Reading Paired Substitutions in a Minibinder Against a Bacterial Lysozyme

The target is lysozyme from Pseudomonas japonica, and the sequence shown may be one domain of it.

Target sequence: MRTSEAGLDLIKRFVGLRVTAYQDVVGVWTIGYGDTTGVRPGMVISASQADAMFRERIKSLEVDLGQLLKVPVNQGQWDALMSFALDLGLRNMGSSTLLRLLNAGNYAGAADQFLHWDRSGGKVVAGLHARRLAEQELFLGAAPSA

Starting binder sequence: MPPRDAEEFRDAVVREIRRRFPADVADAFELYIFFSRPALPEPDAEAVRRNRPRFLRSKRAIARIYRRQRRRFERALA

Predicted complex (target, then binder):
């Protein structure tokens, strides 16, 4: 299943675009929508190049997510799960209560689980919370809030 | 006592790291390993950059804790 343009736009909104290379919180050189492969200090790319690199990463994750799902999902559910899996990684996704409930056919229970991943240091991180809420709303079929 | 899902695993790993390492190092590790957040807003990003040498010195020990807990967790799921 392929991520819709709305799903890609949601992920891009929360990840953000950087066309000039920067170091992340642990010093890893990063560019575009979170790409790290071959990134060097002073590197600059176009928005078009960033989009192409991002879409290649998304294509790879789509294969992996599809292997984890054992139940049908609609487009909004797929897009929300893609954003969630991109943020948490497949190993955490694969053993999450969210995925277990979803694969048991409990879509409502799965939707409730997004907000269990909004903390660091024992405190809600506003950016994580906003992303989890947007993912939950998309999963439930609501239009994303601005 | 072993964690039964990713959420309990996260909590167990974070609890162990917080017992053994400074809070700012533990918080940076939690964000980095459990979330793919390549950019933090200021001033959080500045705090982590300032503490990066301490983070890098601790990284090998923290990775060992994480890998041990991950192996135990995945065995318990099998």
């Amino acid at each position: 299943m392929r991520t819709s343009e709305a799903g890609l736009d949601l992920i891009k909104r929360f990840v953000g675009l950087r066309v000039t290379a920067y170091q992340d919180v642990v010093g890893v050189w990063t560019i575009g929508y979170g790409d790290t492969t071959g990134v060097r200090p002073g590197m600059v790319i176009s928005a078009s190049q960033a989009d192409a690199m991002f879409r290649e990463r998304i294509k790879s994750l789509e294969v992996d997510l599809g292997q984890l799902l054992k139940v049908p999902v609609n487009q909004g559910q797929w897009d929300a799960l893609m954003s969630f899996a991109l943020d948490l990684g497949l190993r955490n996704m694969g053993s999450s209560t969210l995925l277990r409930l979803l694969n048991a056919g409990n879509y409502a229970g799965a939707a409730d689980q997004f907000l269990h991943w909004d903390r660091s240091g024992g405190k809600v991180v506003a950016g994580l919370h906003a992303r989890r809420l947007a993912e939950q709303e998309l999963f439930l079929g609501a239009a994303p809030s601005a | 006592m072993p964690p039964r899902d990713a959420e309990e695993f996260r909590d167990a790993v974070v609890r162990e790291i917080r017992r053994r390492f400074p809070a700012d190092v533990a918080d940076a590790f939690e964000l980095y390993i459990f979330f793919s957040r390549p950019a933090l807003p200021e001033p959080d990003a500045e705090a982590v950059r300032r503490n990066r040498p301490r983070f890098l010195r601790s990284k090998r020990a923290i990775a060992r804790i994480y890998r041990r807990q991950r192996r135990r967790f995945e065995r318990a799921l099998a």

The structures, and the direction in which each change moved binding, were predicted by computer; no measurement has confirmed them.

Round one made two substitutions in the binder's third helix: proline 41 to glutamate and glutamate 42 to alanine. Together they are predicted to be beneficial, and both were carried forward into the current lead. Neither residue touched the target steadily before or after. The one recorded gain was elsewhere, where the binder's Phe29 came to pack on the target's Val26. That may have contributed, but the contacts do not show how the substitutions brought it about.

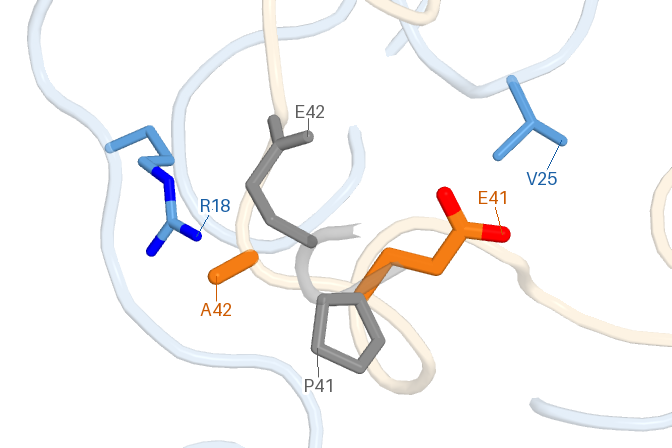
Proline 41 to glutamate and glutamate 42 to alanine, with the old side chains gray, the new ones orange, and the target's Arg18 and Val25 blue. These views use one predicted model apiece and draw its polar contacts as dashes; a bond that most other predictions lack is treated as absent in the text.

Round two changed glutamate 7 to tyrosine in helix 1 and glutamate 30 to asparagine in helix 2. Predicted affinity falls sharply, so the current lead stayed as it was. In that lead, Glu7 hydrogen-bonded to the target's Thr97 and packed on Thr97 and Trp117, while Glu30 bonded to Ser120 and the backbone of Gly121. The variant could not be placed reliably on the target, so its new contacts are unknown. Both substitutions remove a negative charge from a side chain that was hydrogen-bonding, which probably hurt.

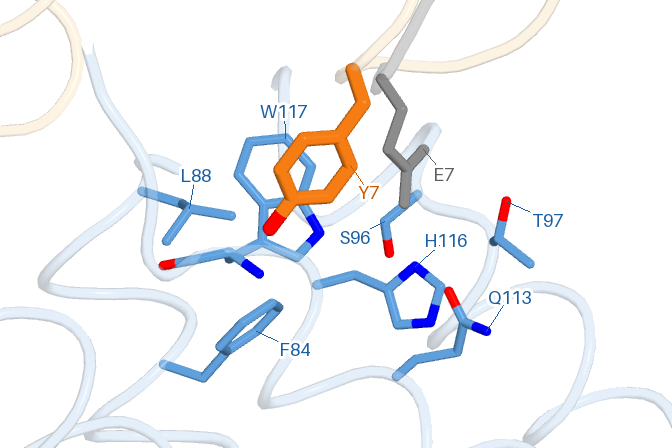
Glutamate 7 to tyrosine, laid onto the earlier design's pose, near the target's Thr97, His116 and Trp117.

Round three paired isoleucine 33 to methionine, in helix 2, with alanine 42 to glutamate, which undid half of round one. The pair is predicted to be strongly deleterious and was dropped. Neither Ile33 nor Ala42 had a steady contact with the target, and the model offered no dependable arrangement for the variant. The contacts therefore do not explain the loss, and it cannot be assigned to either residue.

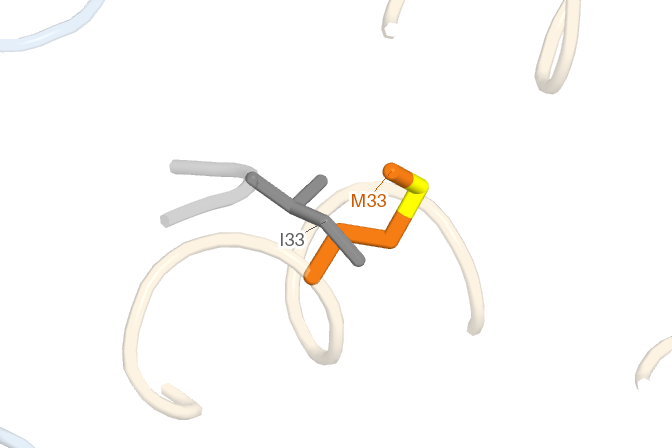
Isoleucine 33 to methionine, with no target residue close enough to be drawn.

In round four, leucine 31 became aspartate in helix 2 and phenylalanine 35 became threonine in the loop that follows. This is expected to hurt binding badly, and the lead did not change. Leu31 had packed on the target's Ser120, and Phe35 on Leu88, Trp117 and Leu128. Threonine is smaller than phenylalanine and has no aromatic ring, so it would probably fill that largely nonpolar site poorly. How the variant would actually sit remains unclear.

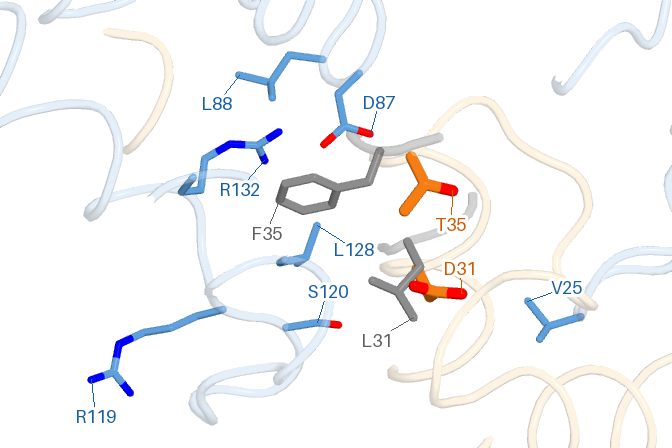
Phenylalanine 35 to threonine and leucine 31 to aspartate, laid onto the earlier design's pose, near the target's Leu88, Ser120 and Leu128.

Round five combined glutamate 7 to glutamine with serine 36 to arginine, the latter in the loop after helix 2. Predicted affinity decreases by a large margin, and neither substitution was kept. Ser36 had packed on the target's Asp87 and hydrogen-bonded to the backbones of Leu86 and Asp87; its own backbone bonded to Asp87 as well. Arginine is much larger than serine and may not fit so close a contact. Glutamine nearly matches glutamate in size but lacks its charge. No trustworthy pose emerged to separate the two effects.

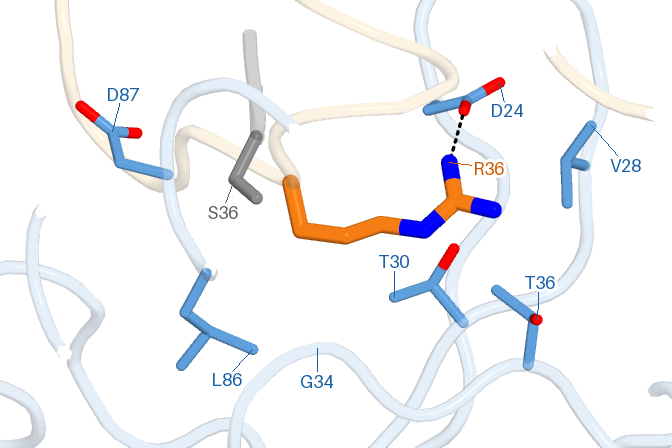
Serine 36 to arginine, near the target's Asp24, Leu86 and Asp87.

Round six brought aspartate 5 to threonine, just before helix 1, and alanine 39 to glycine, in helix 3. The combination is predicted to be very harmful, leaving the lead in place. Asp5 had only a slight contact with the target's Ser95 and Thr97, and Ala39 had no steady one. With so little contact to lose, and no firm model of the variant, the size of the drop is unexplained.

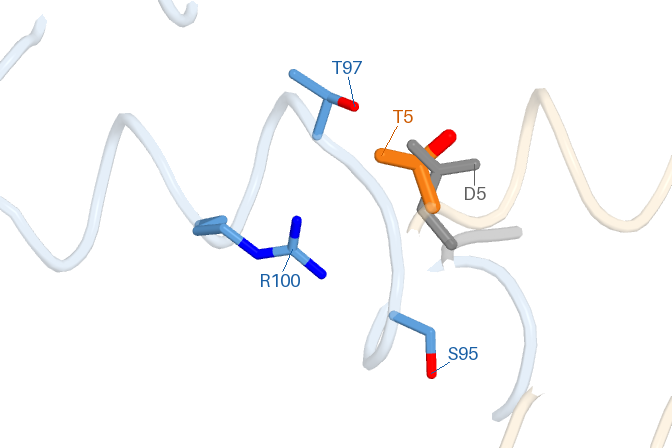
Aspartate 5 to threonine, near the target's Ser95, Thr97 and Arg100.

Round seven replaced arginine 18 with tyrosine in helix 1 and phenylalanine 73 with serine in helix 4. A steep fall in predicted affinity followed, and the lead held. Arg18 had merely grazed the target's Gly121, whereas Phe73 packed on Ser95. Serine is far smaller than phenylalanine, so lost packing is a likely contributor, although arginine 18 changed too and the variant's position is uncertain.

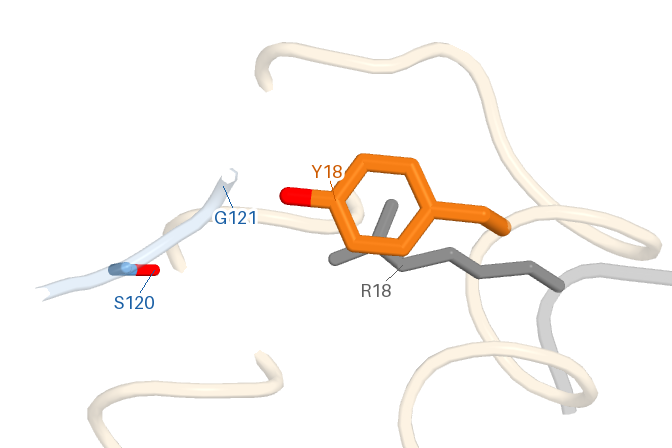
Arginine 18 to tyrosine, near the target's Ser120 and Gly121.

Round eight tried glutamate 30 to tyrosine together with alanine 39 to valine. The two are predicted to be strongly deleterious, and the lead was retained. Glu30 still held its hydrogen bonds to the target's Ser120 and the backbone of Gly121 in the lead, while Ala39 made no steady contact. Tyrosine is bulkier than glutamate and uncharged, which probably suits this spot poorly. The variant's own contacts could not be read.

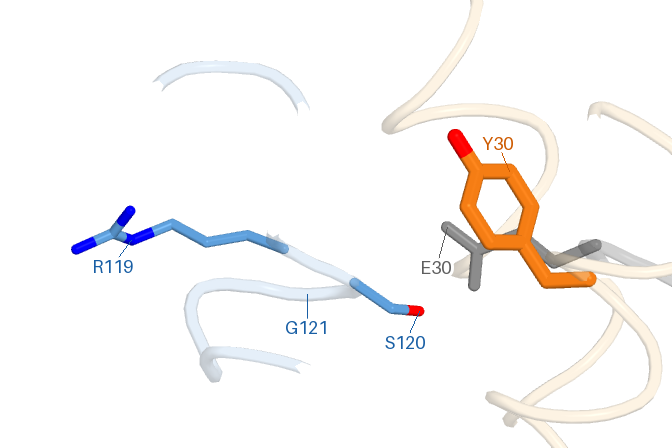
Glutamate 30 to tyrosine, near the target's Arg119, Ser120 and Gly121.

Round nine changed phenylalanine 34 to valine, at helix 2, and glutamate 74 to glycine, in helix 4. It is expected to hurt substantially, so nothing was carried forward. This time the new contacts were visible. Val34 packed on the target's Trp117, and its backbone hydrogen-bonded to Asn92, where Phe34 had made only glancing contact. Gly74, however, lost the salt bridge that Glu74 had formed with the target's Arg91. Nearby, Ser36 lost contacts with Asp87, and Arg70 its packing on Arg91. Losing the charge pair probably outweighed the gains at position 34.

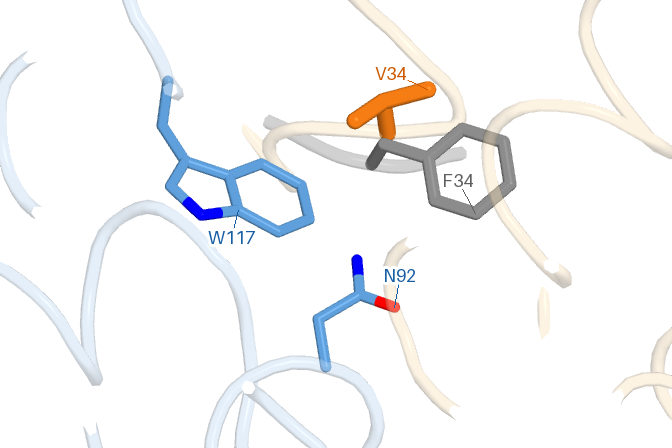
Phenylalanine 34 to valine, near the target's Asn92 and Trp117.

Round ten joined valine 14 to leucine, in helix 1, with proline 43 to tyrosine, in helix 3. Predicted affinity rises by a large margin, and both substitutions entered the current lead. Pro43 had made no steady contact. Tyr43 hydrogen-bonded to the target's Asp87 and Arg131, packed on Asp87, Gly127, Leu128 and Arg131, and paired backbone to backbone with Gly127. Elsewhere, Asp27 gained packing on Gly121, Tyr32 on Val25 and Arg37 on Val26, while Phe29 lost Val26. An aromatic ring with a polar hydroxyl plausibly suits this mixed surface. Leu14 touched nothing steadily, so its share is unknown.

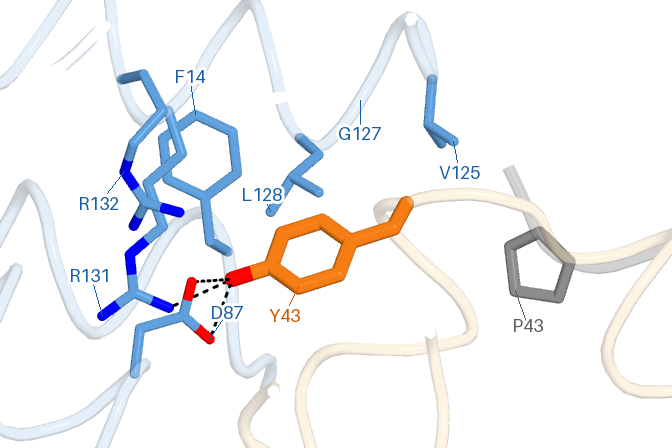
Proline 43 to tyrosine, with the old binder laid onto the new pose, near the target's Asp87, Gly127, Leu128 and Arg131.

Round eleven paired glutamate 7 to glutamine with tyrosine 43 to phenylalanine. Together they are predicted to be markedly harmful, and the lead kept both original residues. Phenylalanine retains the ring but not the hydroxyl, so it could not make the side-chain hydrogen bonds to the target's Asp87 and Arg131. That probably cost something, but Glu7, bonded to Thr97 and its backbone, changed at the same time. The variant had no reliable placement.

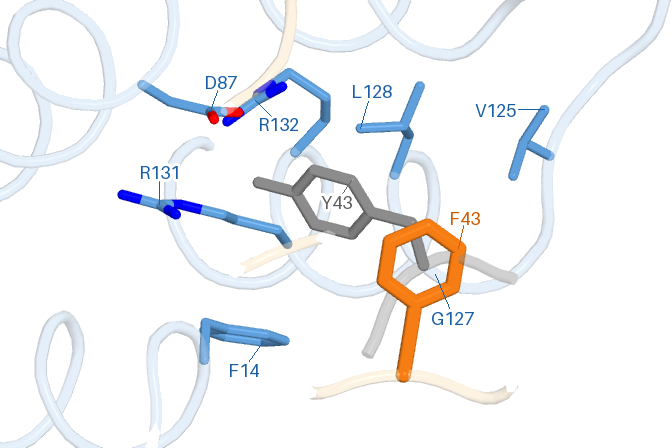
Tyrosine 43 to phenylalanine, near the target's Asp87, Leu128 and Arg131.

Round twelve introduced phenylalanine 34 to arginine and, in helix 4, arginine 52 to aspartate. Predicted affinity drops heavily, and the pair was set aside. Phe34 made only light contact with the target's Asp87, Leu88 and Asn92, but Arg52 packed on Val25. Aspartate is shorter and oppositely charged, so it probably could not replace that packing. The new interface could not be resolved.

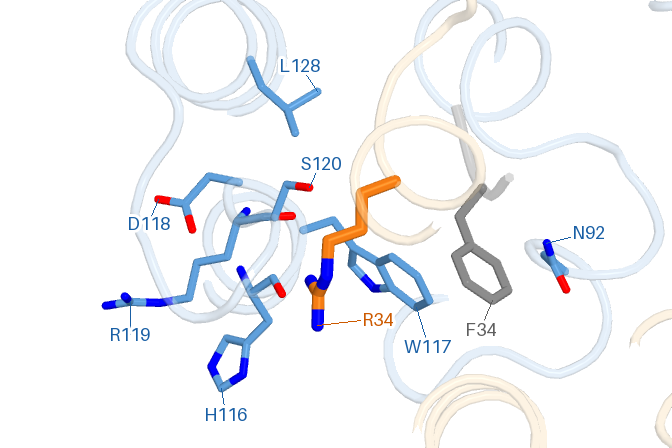
Phenylalanine 34 to arginine, laid onto the earlier design's pose, near the target's Asn92, Trp117 and Leu128.

Round thirteen turned tyrosine 43 into lysine and, in helix 4, lysine 59 into tyrosine. The outcome is predicted to be severely deleterious, with the lead unaltered. Lysine has no aromatic ring to replace the one packed on the target's Gly127 and Leu128, a probable weakness. Lys59 had also been in use, packing on Val26 and hydrogen-bonding to its backbone, so the blame cannot be divided. The variant's pose was too uncertain to help.

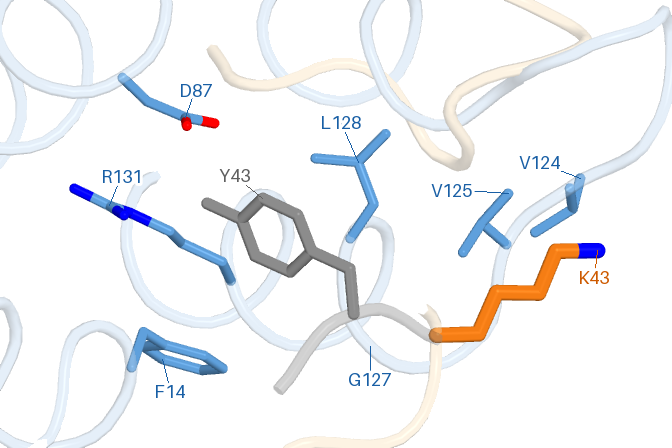
Tyrosine 43 to lysine, laid onto the earlier design's pose, near the target's Asp87, Gly127, Leu128 and Arg131.

Round fourteen put lysine in place of alanine 6, in helix 1, and leucine in place of phenylalanine 34. This is expected to be very harmful, and the lead survived intact. Ala6 packed on the target's Asn92, Ser95, Ser96 and Trp117 and shared a backbone-to-backbone hydrogen bond with Ser95. Lysine is far larger and charged, and probably fits badly against those neighbors. No settled pose was available to test this.

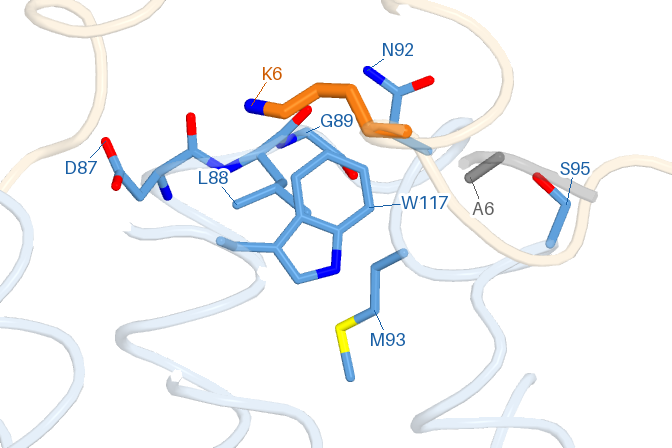
Alanine 6 to lysine, laid onto the earlier design's pose, near the target's Asn92, Ser95 and Trp117.

Round fifteen repeated phenylalanine 34 to leucine, now alongside leucine 56 to arginine in helix 4. Predicted affinity again falls far, and neither was adopted. Leu56 packed on the target's Val26, and a charged arginine is probably a poor match for that nonpolar partner. Leucine 34 has now appeared in two losing pairs, but never alone, so its own effect remains open. Here too the modelled position was unreliable.

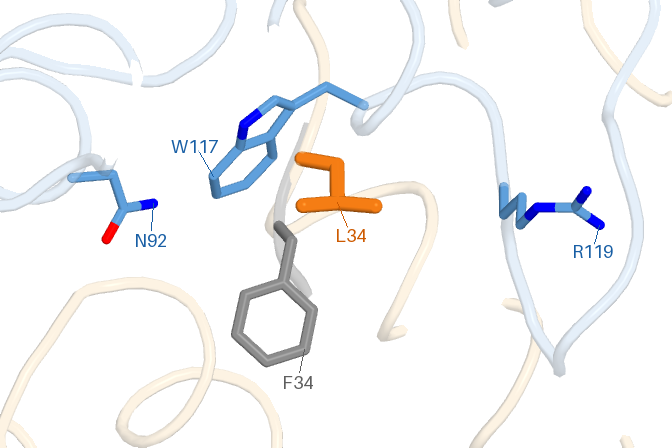
Phenylalanine 34 to leucine, near the target's Asn92, Trp117 and Arg119.

Round sixteen set glutamate 30 to leucine beside arginine 70 to glutamine, in helix 4. The pair is predicted to be strongly harmful, so the lead stood. Leucine's side chain cannot hydrogen-bond, so it could not keep Glu30's bond to the backbone of the target's Gly121, a likely cost. Arg70 lay close to the like-charged Arg91, yet it also packed there and bonded to Asn92. Any relief from removing its charge was evidently not enough, though the variant's contacts are unknown.

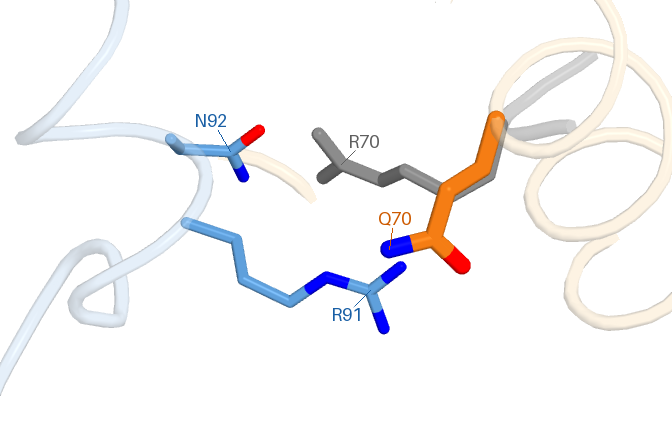
Arginine 70 to glutamine, laid onto the earlier design's pose, near the target's Arg91 and Asn92.

Round seventeen matched phenylalanine 9 to methionine, in helix 1, with glutamate 30 to glutamine. Predicted affinity decreases greatly, and the lead was unchanged. Phe9 only brushed the target's Asn92. Glutamine is close to glutamate in size and can still hydrogen-bond, so the missing charge may matter, but the contacts do not settle it and no secure pose was found.

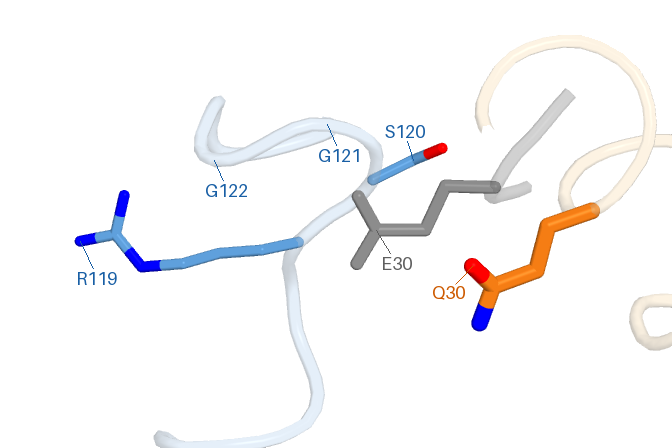
Glutamate 30 to glutamine, near the target's Arg119, Ser120 and Gly121.

The best design overall is therefore the lead from round ten, which differs from the start by leucine 14, glutamate 41, alanine 42 and tyrosine 43.

Final binder sequence: MPPRDAEEFRDAVLREIRRRFPADVADAFELYIFFSRPALEAYDAEAVRRNRPRFLRSKRAIARIYRRQRRRFERALA

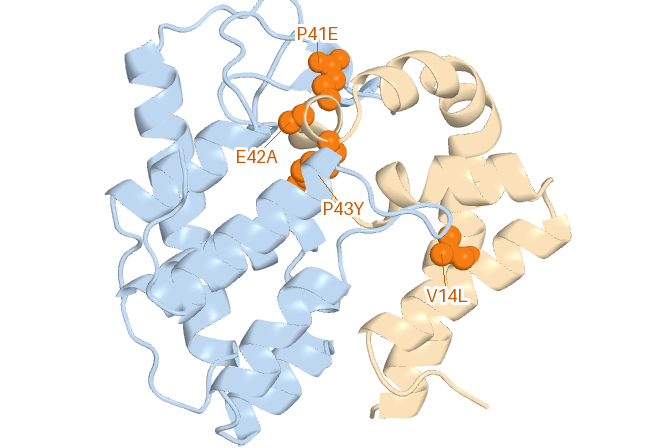
The whole final complex, with the target pale blue, the binder pale orange, and the side chains that differ from the start as orange spheres.

For this target, the predictions favor a tyrosine at position 43, where a ring and a hydroxyl together can meet Asp87, Gly127, Leu128 and Arg131. Proline, phenylalanine and lysine all fared worse there, though always with a second substitution. They also favor glutamate at positions 7 and 30, facing Thr97 and Trp117, and Ser120 and Gly121. Every uncharged replacement tried at either site sat in a losing pair. Glutamate 74 looks worth keeping for its salt bridge with Arg91.

Small residues appear to suit positions 6 and 36, which lie close against the target; lysine and arginine there are best avoided. Nonpolar side chains look right at 31, 35, 56 and 73, and the predictions give no support for making them polar or charged. Arg52 and Lys59, which pack around Val25 and Val26, are also safer left alone. Phe34 is less clear: valine, leucine and arginine all appeared in losing pairs, although its own contacts were slight. Because every round changed two residues, these are preferences to test one substitution at a time, not proven rules.